# Nanobody design against a helix-hairpin-helix protein

The target is a bacterial helix-hairpin-helix domain-containing protein.

Target sequence: MEEASGSEALVETRSGQAESEVANSSPRASSRRTSSRPPSRPVDLNVASSRQLQRLPGVGPAIAQRIVEGRPYAREEDLLRVRGIGPATLERLRPWVVVAH

Starting nanobody, numbered sequentially along the chain: QVQLVESGGGLVQAGGSLRLSCAASRRTSSIVYMAWFRQAPGKEREFVAKIHMDGDYTTYGDSVKGRFTISRDNAEYLVYLQMDSLKPEDTAVYYCAAYELEGGSPSYGFYLYWGQGTQVTVSS

Structure prediction before any mutation:
């Protein structure tokens, strides 16, 4: 019986006040929740692993590989060049992705 | 370290407008996005808008697209959220946040800095 913190939904990646986070959280495996909340650590299109990309809505293994192969991206809209990503998928991805590199 | 302070919240009637401001204590080139999130009582935090600090590209959540506009001033340490056509469901605490790359690491950045929030209440 794992001893999840008392607020498992609240202790995913920490919010923007770093000192308020519990130190040394083993990666709290933030299970995929049905919540519409964006992750505290969005996926960076230029550095994320294929596994991390597959956590995105509408992104399976084939699309994730195409995202990696199409790097680098200058902006989120550049995802439209990836086969399998259309405008509707891009809009669903925007809260979950960044281009930070 | 960056501190963020929101202002401009208040009570407004449905159909009205408000402009929120977020002041950063200093500018740093490692901040890539400034963003607004909101949280209504009993609901999970929701993405509202973000602006990429290098190219001024803006992104909006579906529930606010067409009604809200994120912008920043030329000094690049003030970010605004213009909220038009407000509805009662826009009632929430609005948080400013800054996404920063971790220095020297190929790992990802995250929304490291958050303001304390400003209350927006829209009455019908």
């Amino acid at each position: 019986m794992e001893e999840a913190s008392g607020s498992e939904a609240l202790v995913e990646t920490r919010s923007g006040q770093a000192e308020s986070e519990v130190a040394n959280s083993s990666p709290r495996a933030s299970s995929r929740r049905t919540s519409s909340r964006p992750p505290s650590r969005p996926v960076d299109l230029n550095v994320a692993s294929s596994r991390q990309l597959q956590r995105l809505p509408g992104v399976g293994p084939a699309i994730a590989q195409r995202i990696v192969e199409g790097r680098p991206y200058a902006r989120e809209e550049d995802l439209l060049r990836v086969r399998g990503i259309g405008p509707a998928t891009l809009e669903r991805l925007r809260p979950w992705v960044v281009v930070a590199h | 370290q960056v501190q963020l302070v929101e202002s401009g919240g208040g009570l407004v009637q449905a159909g009205g407008s408000l402009r929120l401001s977020c002041a950063a204590s200093r500018r740093t080139s490692s901040i890539v996005y400034m963003a607004w999130f909101r949280q209504a009582p009993g609901k999970e935090r929701e993405f509202v808008a973000k602006i990429h600090m290098d190219g001024d590209y803006t992104t909006y959540g579906d529930s606010v697209k067409g009604r809200f506009t994120i912008s920043r001033d030329n000094a690049e340490y003030l970010v605004y959220l213009q909220m038009d056509s407000l509805k009662p469901e826009d009632t929430a605490v609005y948080y400013c946040a800054a996404y920063e790359l971790e220095g020297g690491s190929p790992s990802y950045g995250f929304y490291l800095y958050w303001g304390q929030g400003t209350q927006v209440t829209v009455s019908s």

Every structure and outcome here is a computed prediction, not a laboratory measurement.

## Step 1: Y99E/P106I/Y108W

What would you expect Y99E/P106I/Y108W, all in the binder's CDR3, to do to binding?

Probably weaken it. The mutations add a negative charge, remove a rigid proline and enlarge an aromatic side chain. Neither the starting design nor the variant can be placed reliably on the target, so contacts cannot explain the loss. The starting design remains the running best.

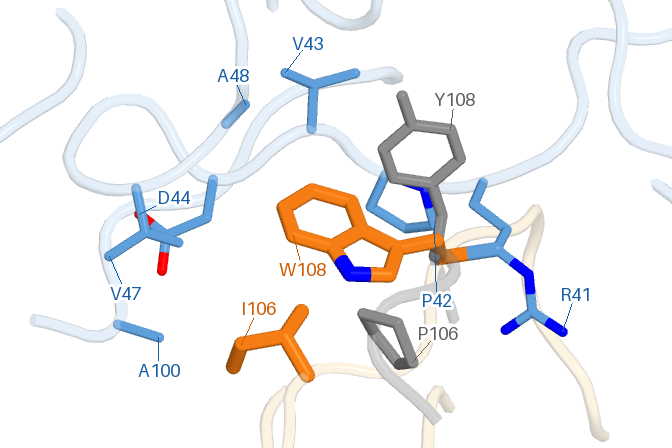
Y108W and P106I are overlaid near target R41, P42, V43 and D44, with old side chains gray, new ones orange and target residues blue. The close-ups each come from a single predicted structure, whose polar contacts are dashed; some don't hold up in repeat predictions, and the text doesn't count them.

## Step 2: Y33F/P106F

Does the Y33F/P106F variant lose affinity for the target?

Yes, it is predicted to. Binder position 33, in CDR1, loses a hydroxyl, and position 106 trades proline for an aromatic ring. Again there is no trustworthy complex to interpret, and neither mutation is kept.

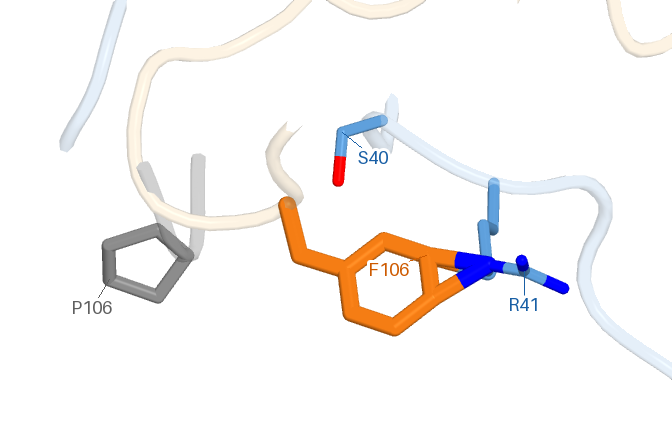
P106F is overlaid beside target S40 and R41.

## Step 3: T59Y/Y99L

If the running best acquires T59Y/Y99L, which way does binding move?

Upward, most likely, and a credible binding pose emerges. In CDR2, the new Y59 hydrogen-bonds to the backbone of target E76 and rests against E76, E77 and R94. In CDR3, L99 meets the nonpolar target residues P42 and V98. Tyrosine's longer reach and broad ring plausibly help, though this step alone cannot separate the mutations. Both are carried forward.

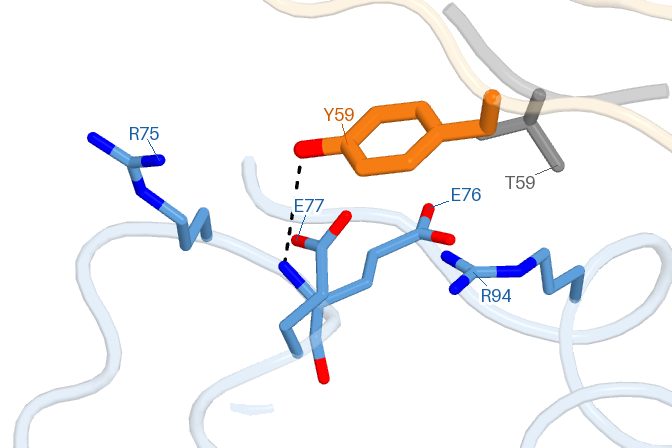
T59Y is shown with target R75, E76, E77 and R94.

## Step 4: Y59T

What should the reversion Y59T do to binding strength, if anything?

Probably weaken it greatly. Without the tyrosine's hydrogen bond and its contact with target E76, E77 and R94, the binder no longer settles into a reliable pose. This isolates Y59 as important to the present design, since L99 alone does not hold the arrangement. Y59 stays.

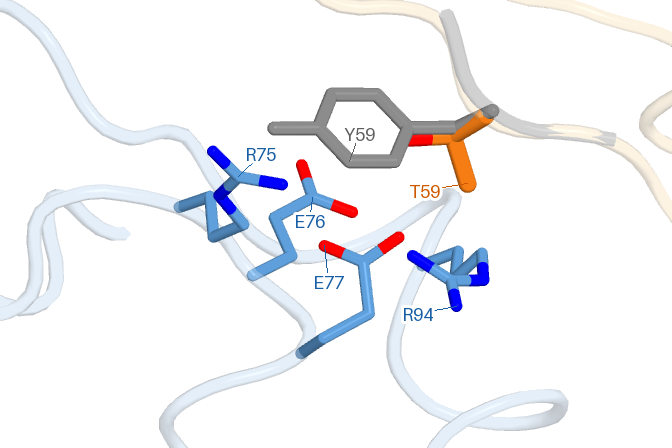
Y59T is laid onto the earlier pose beside target E76, E77 and R94.

## Step 5: Y111E

Does Y111E, in CDR3, cost the binder affinity?

Yes, the predicted loss is large. Binder Y111 lies against target P42, whereas the glutamate variant has no dependable pose. Aromatic rings pair well with proline, and a charged group is probably a poor substitute while the loop sits this way. The mutation is dropped.

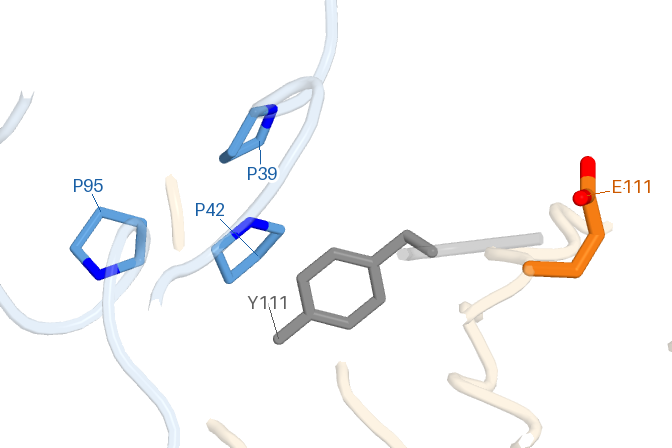
Y111E is laid onto the earlier pose near target P39, P42 and P95.

## Step 6: G109E

Suppose the running best takes on G109E in CDR3: where does binding go?

Sharply downward, most likely. Binder G109 forms a backbone-to-backbone hydrogen bond with target P42, and with glutamate the placement becomes uncertain. In this arrangement of the loop, that close approach may depend on glycine's small size or flexibility. The running best is unchanged.

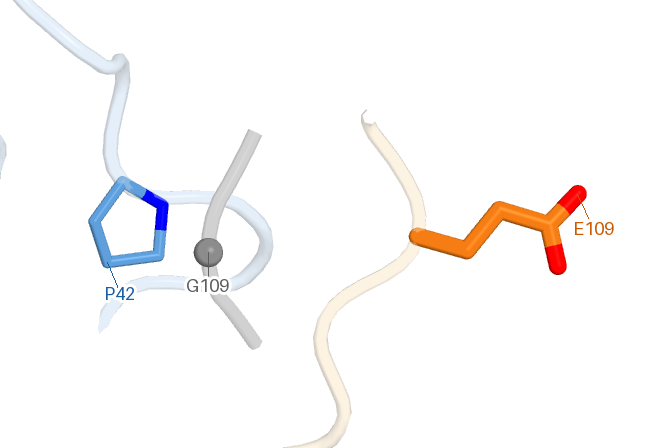
G109E is laid onto the earlier pose next to target P42.

## Step 7: P106D

How would you expect P106D to affect binding?

It probably strengthens it. Binder P106 only grazes target D44, and aspartate similarly brushes D44 and V47. Such faint contacts do not explain the gain, although removing proline may let CDR3 relax. D106 joins the running best.

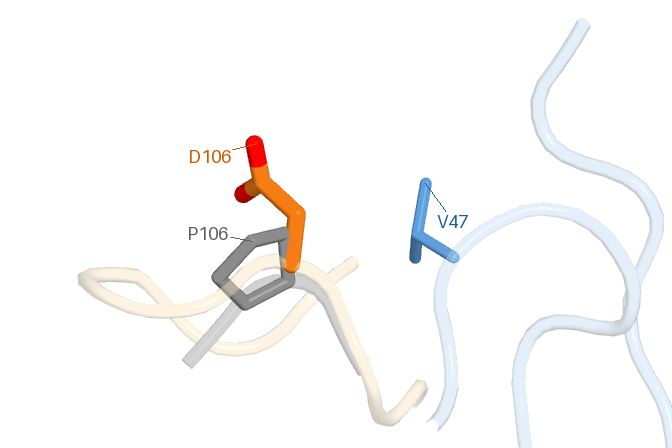
P106D is overlaid near target V47.

## Step 8: L99Y/Y108G/G109E

Does the L99Y/Y108G/G109E variant lose affinity?

No, it is predicted to gain a great deal, and it becomes the running best. The pose shifts. Binder Y108 had leaned on target R41, V43 and Q52, while G108 instead bonds backbone to backbone with target D44, taking over from binder S107. Likewise, the backbone bond to target P42 passes from binder position 109 to F110. E109 now forms salt bridges with target R41 and R55 and contacts Q52.

The restored Y99 keeps leucine's contacts with target P42 and V98 and adds a hydrogen bond to the P95 backbone. Binder S107 bonds to target Q52 and binder Y57 reaches target H101, while binder V32 and L101 leave target V98 and A100, respectively.

G109E alone was harmful in step 6, so context matters. Glycine at 108 may let the loop slide by a residue and aim the glutamate at the arginines, but no mutation can be credited separately.

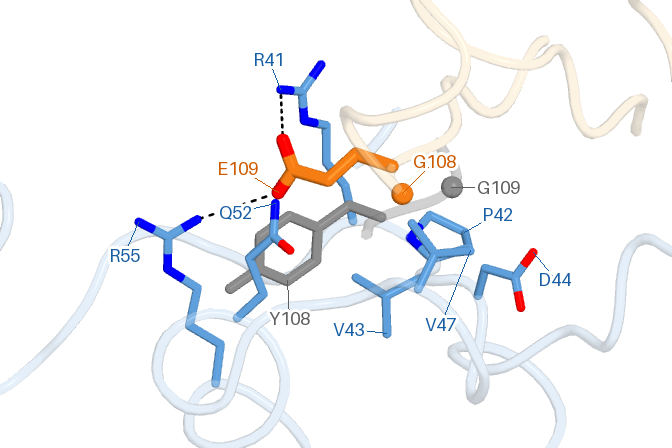
Y108G and G109E are overlaid among target R41, P42, D44, Q52 and R55.

## Step 9: E102D/S105P

If CDR3 acquires E102D/S105P, which direction does binding take?

Probably neither, as it stays about level. The shorter D102 preserves the salt bridge to target R41, and proline at 105 skims target V47 just as serine does. Binder Y57 loses contact with target H101, but the chemistry at the mutated sites changes little. Neither mutation is kept.

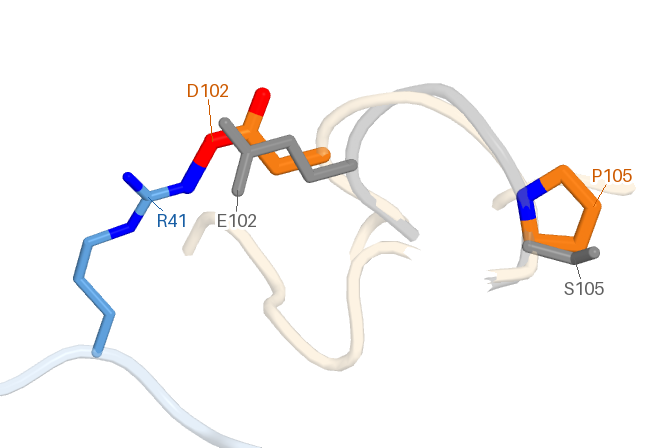
E102D and S105P are overlaid with target R41.

## Step 10: H52D/S105F

What, if anything, would H52D/S105F do to binding strength?

Probably very little. In CDR2, H52 hydrogen-bonds to the backbone of target A100, whereas aspartate makes only glancing contact with H101. Binder F105 stays at the fringe, by target V47. Unless the mutations offset each other, the histidine's bond seems dispensable and the added ring finds little use. The running best stands.

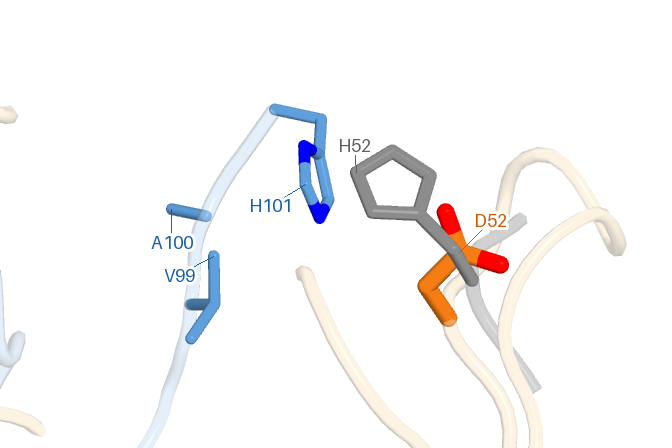
H52D is shown with target V99, A100 and H101.

## Step 11: Y59T/S105Y/Y111E

Is affinity lost in the Y59T/S105Y/Y111E variant?

No, predicted affinity is roughly preserved. In a shifted pose, T59 retains only contact with target E76, but binder Y57 leaves target H101 and takes up the hydrogen bond to the E76 backbone. Binder Y105 now meets H101, and binder Y33 contacts target V99.

Y59T and Y111E were each very damaging earlier. In the running best, however, binder Y111 lies against target R41 rather than P42, so glutamate can form a salt bridge. That bridge and the Y57 bond may compensate for the missing rings. The variant is not carried forward.

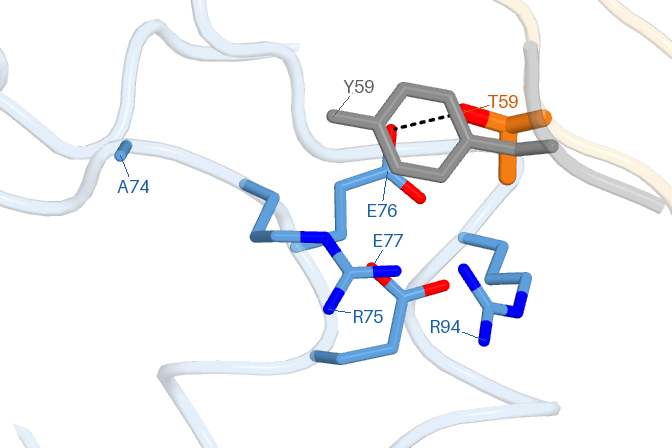
Y59T is shown beside target A74, R75, E76, E77 and R94.

## Step 12: Y59N

Were the running best to acquire Y59N, which way would binding move?

Downward, most likely. Asparagine hydrogen-bonds to target E76, E77 and R94, but of tyrosine's packing it keeps only that against R94. The pose shifts, and binder Y57 moves from target H101 to E76. New hydrogen bonds apparently do not replace a broad ring, perhaps because water competes for these polar groups. Y59 is retained.

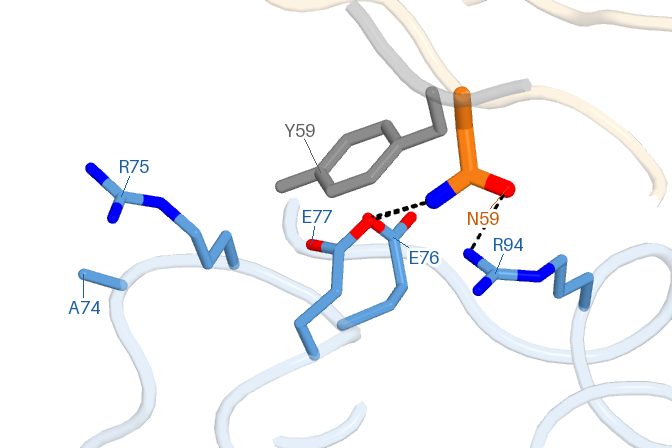
Y59N appears among target E76, E77 and R94.

## Step 13: Y59T/E102L/Y111E

What effect on binding would you expect from Y59T/E102L/Y111E?

Probably almost none. Binder L102 touches target R41 but gives up the salt bridge, while E111 gains one with that same arginine. T59 again keeps only contact with target E76, whose backbone bonds to binder Y57 instead. The acidic partner for R41 seems able to move between positions. The running best stays as it is.

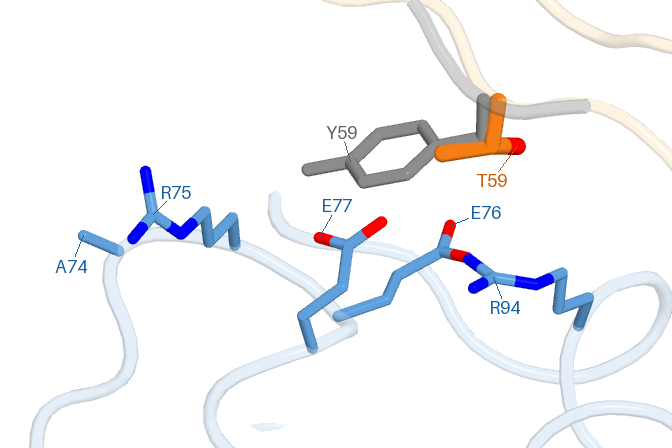
Y59T is drawn with target R75, E76, E77 and R94.

## Step 14: Y59D/G108F/E109D

Does the Y59D/G108F/E109D variant give up affinity?

Yes, the modelled loss is large. D59 forms a salt bridge with target R94 but brings negative charge close to E76 and E77. F108 loses glycine's backbone bond to target D44, and the shorter D109 reaches target R41 but not R55.

The pose shifts, and binder S107 and F110 lose their hydrogen bonds to target Q52 and P42. Charge repulsion and a disturbed CDR3 are both plausible causes, but their shares cannot be separated. All the mutations are discarded.

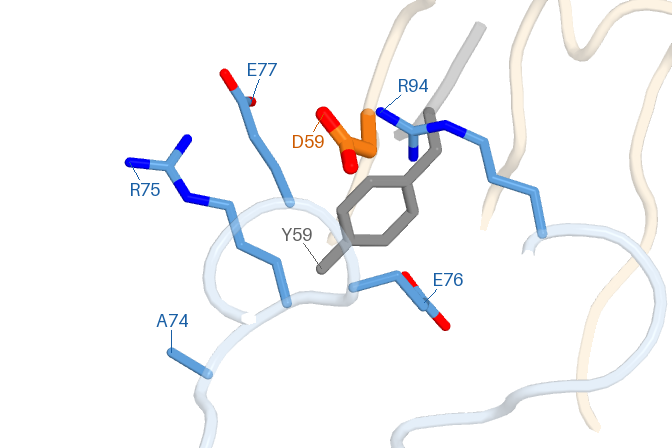
Y59D is shown near target E76, E77 and R94.

## Step 15: F110D

With F110D added to the running best, where does binding head?

Steeply downward, most likely. In CDR3, F110 nestles against target P42, V43 and V98 while its backbone bonds to that of P42. Aspartate makes no lasting contact, probably because this nonpolar patch cannot repay the cost of stripping water from a charge. The pose shifts, and even binder Y59 loses its bond to the target's E76 backbone. F110 stays.

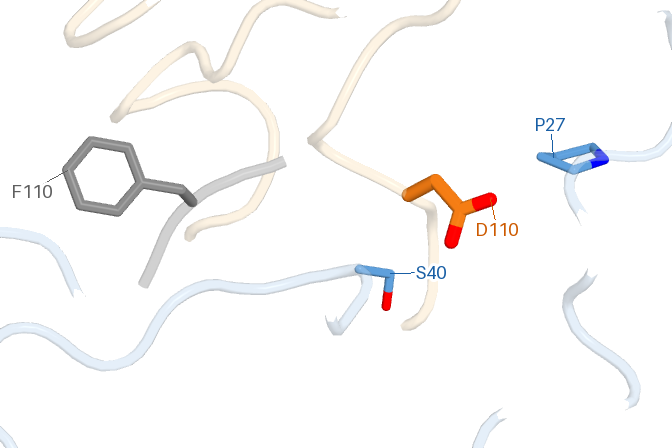
F110D is overlaid with target P27 and S40.

## Step 16: Y59R

What would you expect Y59R to do to the strength of binding?

Probably weaken it. Arginine lies along target E76 and E77 and forms a salt bridge with E77, but it also approaches the positive R75 and R94. The bond to the E76 backbone passes to binder Y57. With both charges present on this patch, repulsion may undercut the attraction. The mutation is not kept.

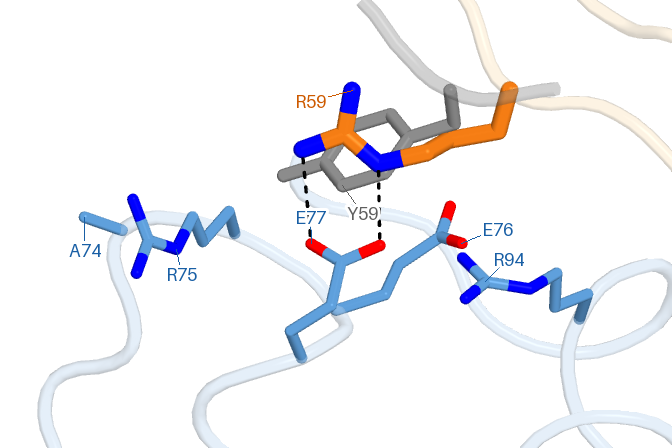
Y59R is shown among target R75, E76, E77 and R94.

## The overall best design

The design from step 8 is the best overall. It carries T59Y/P106D/Y108G/G109E, with position 99 back at its original tyrosine. It is predicted to bind far better than the start, through a confidently modelled interface.

Final sequence: QVQLVESGGGLVQAGGSLRLSCAASRRTSSIVYMAWFRQAPGKEREFVAKIHMDGDYTYYGDSVKGRFTISRDNAEYLVYLQMDSLKPEDTAVYYCAAYELEGGSDSGEFYLYWGQGTQVTVSS

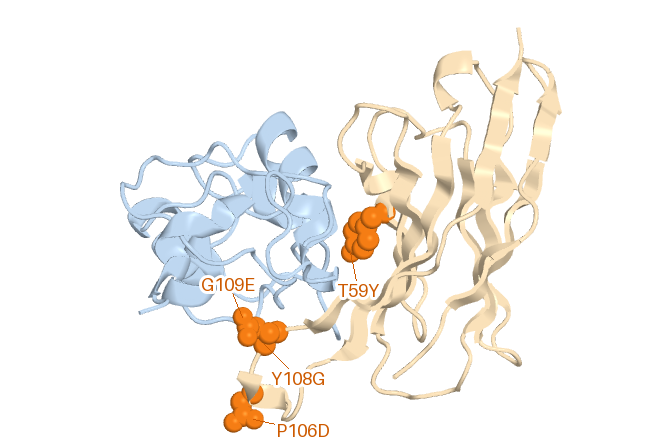
The final complex shows the target in pale blue and the binder in pale orange, with side chains that differ from the start as orange spheres.

## What does this target want from a binder?

The predictions favor a CDR3 that pairs its backbone with target P42 and D44, with glycine at binder position 108 and hydrophobic F110 against target P42, V43 and V98. Binder Y99 shares that nonpolar patch. They also favor acidic partners for the target's arginines: E109 reaches R41 and R55, and an acid at binder 102 or 111 can also engage R41. Aspartate is preferred to proline at 106, for unclear reasons.

In CDR2, the predictions favor a neutral, aromatic Y59 over the mixed charges of target E76, E77 and R94. Threonine is tolerated there only in later combinations containing Y111E. Binder position 105 appears permissive.

The models argue against asparagine or a charge at binder 59, an acid at 110 and, less certainly, bulk at 108 combined with a shorter acid at 109. Glutamate at 109 or 111 suits this target only when the loop presents it to an arginine.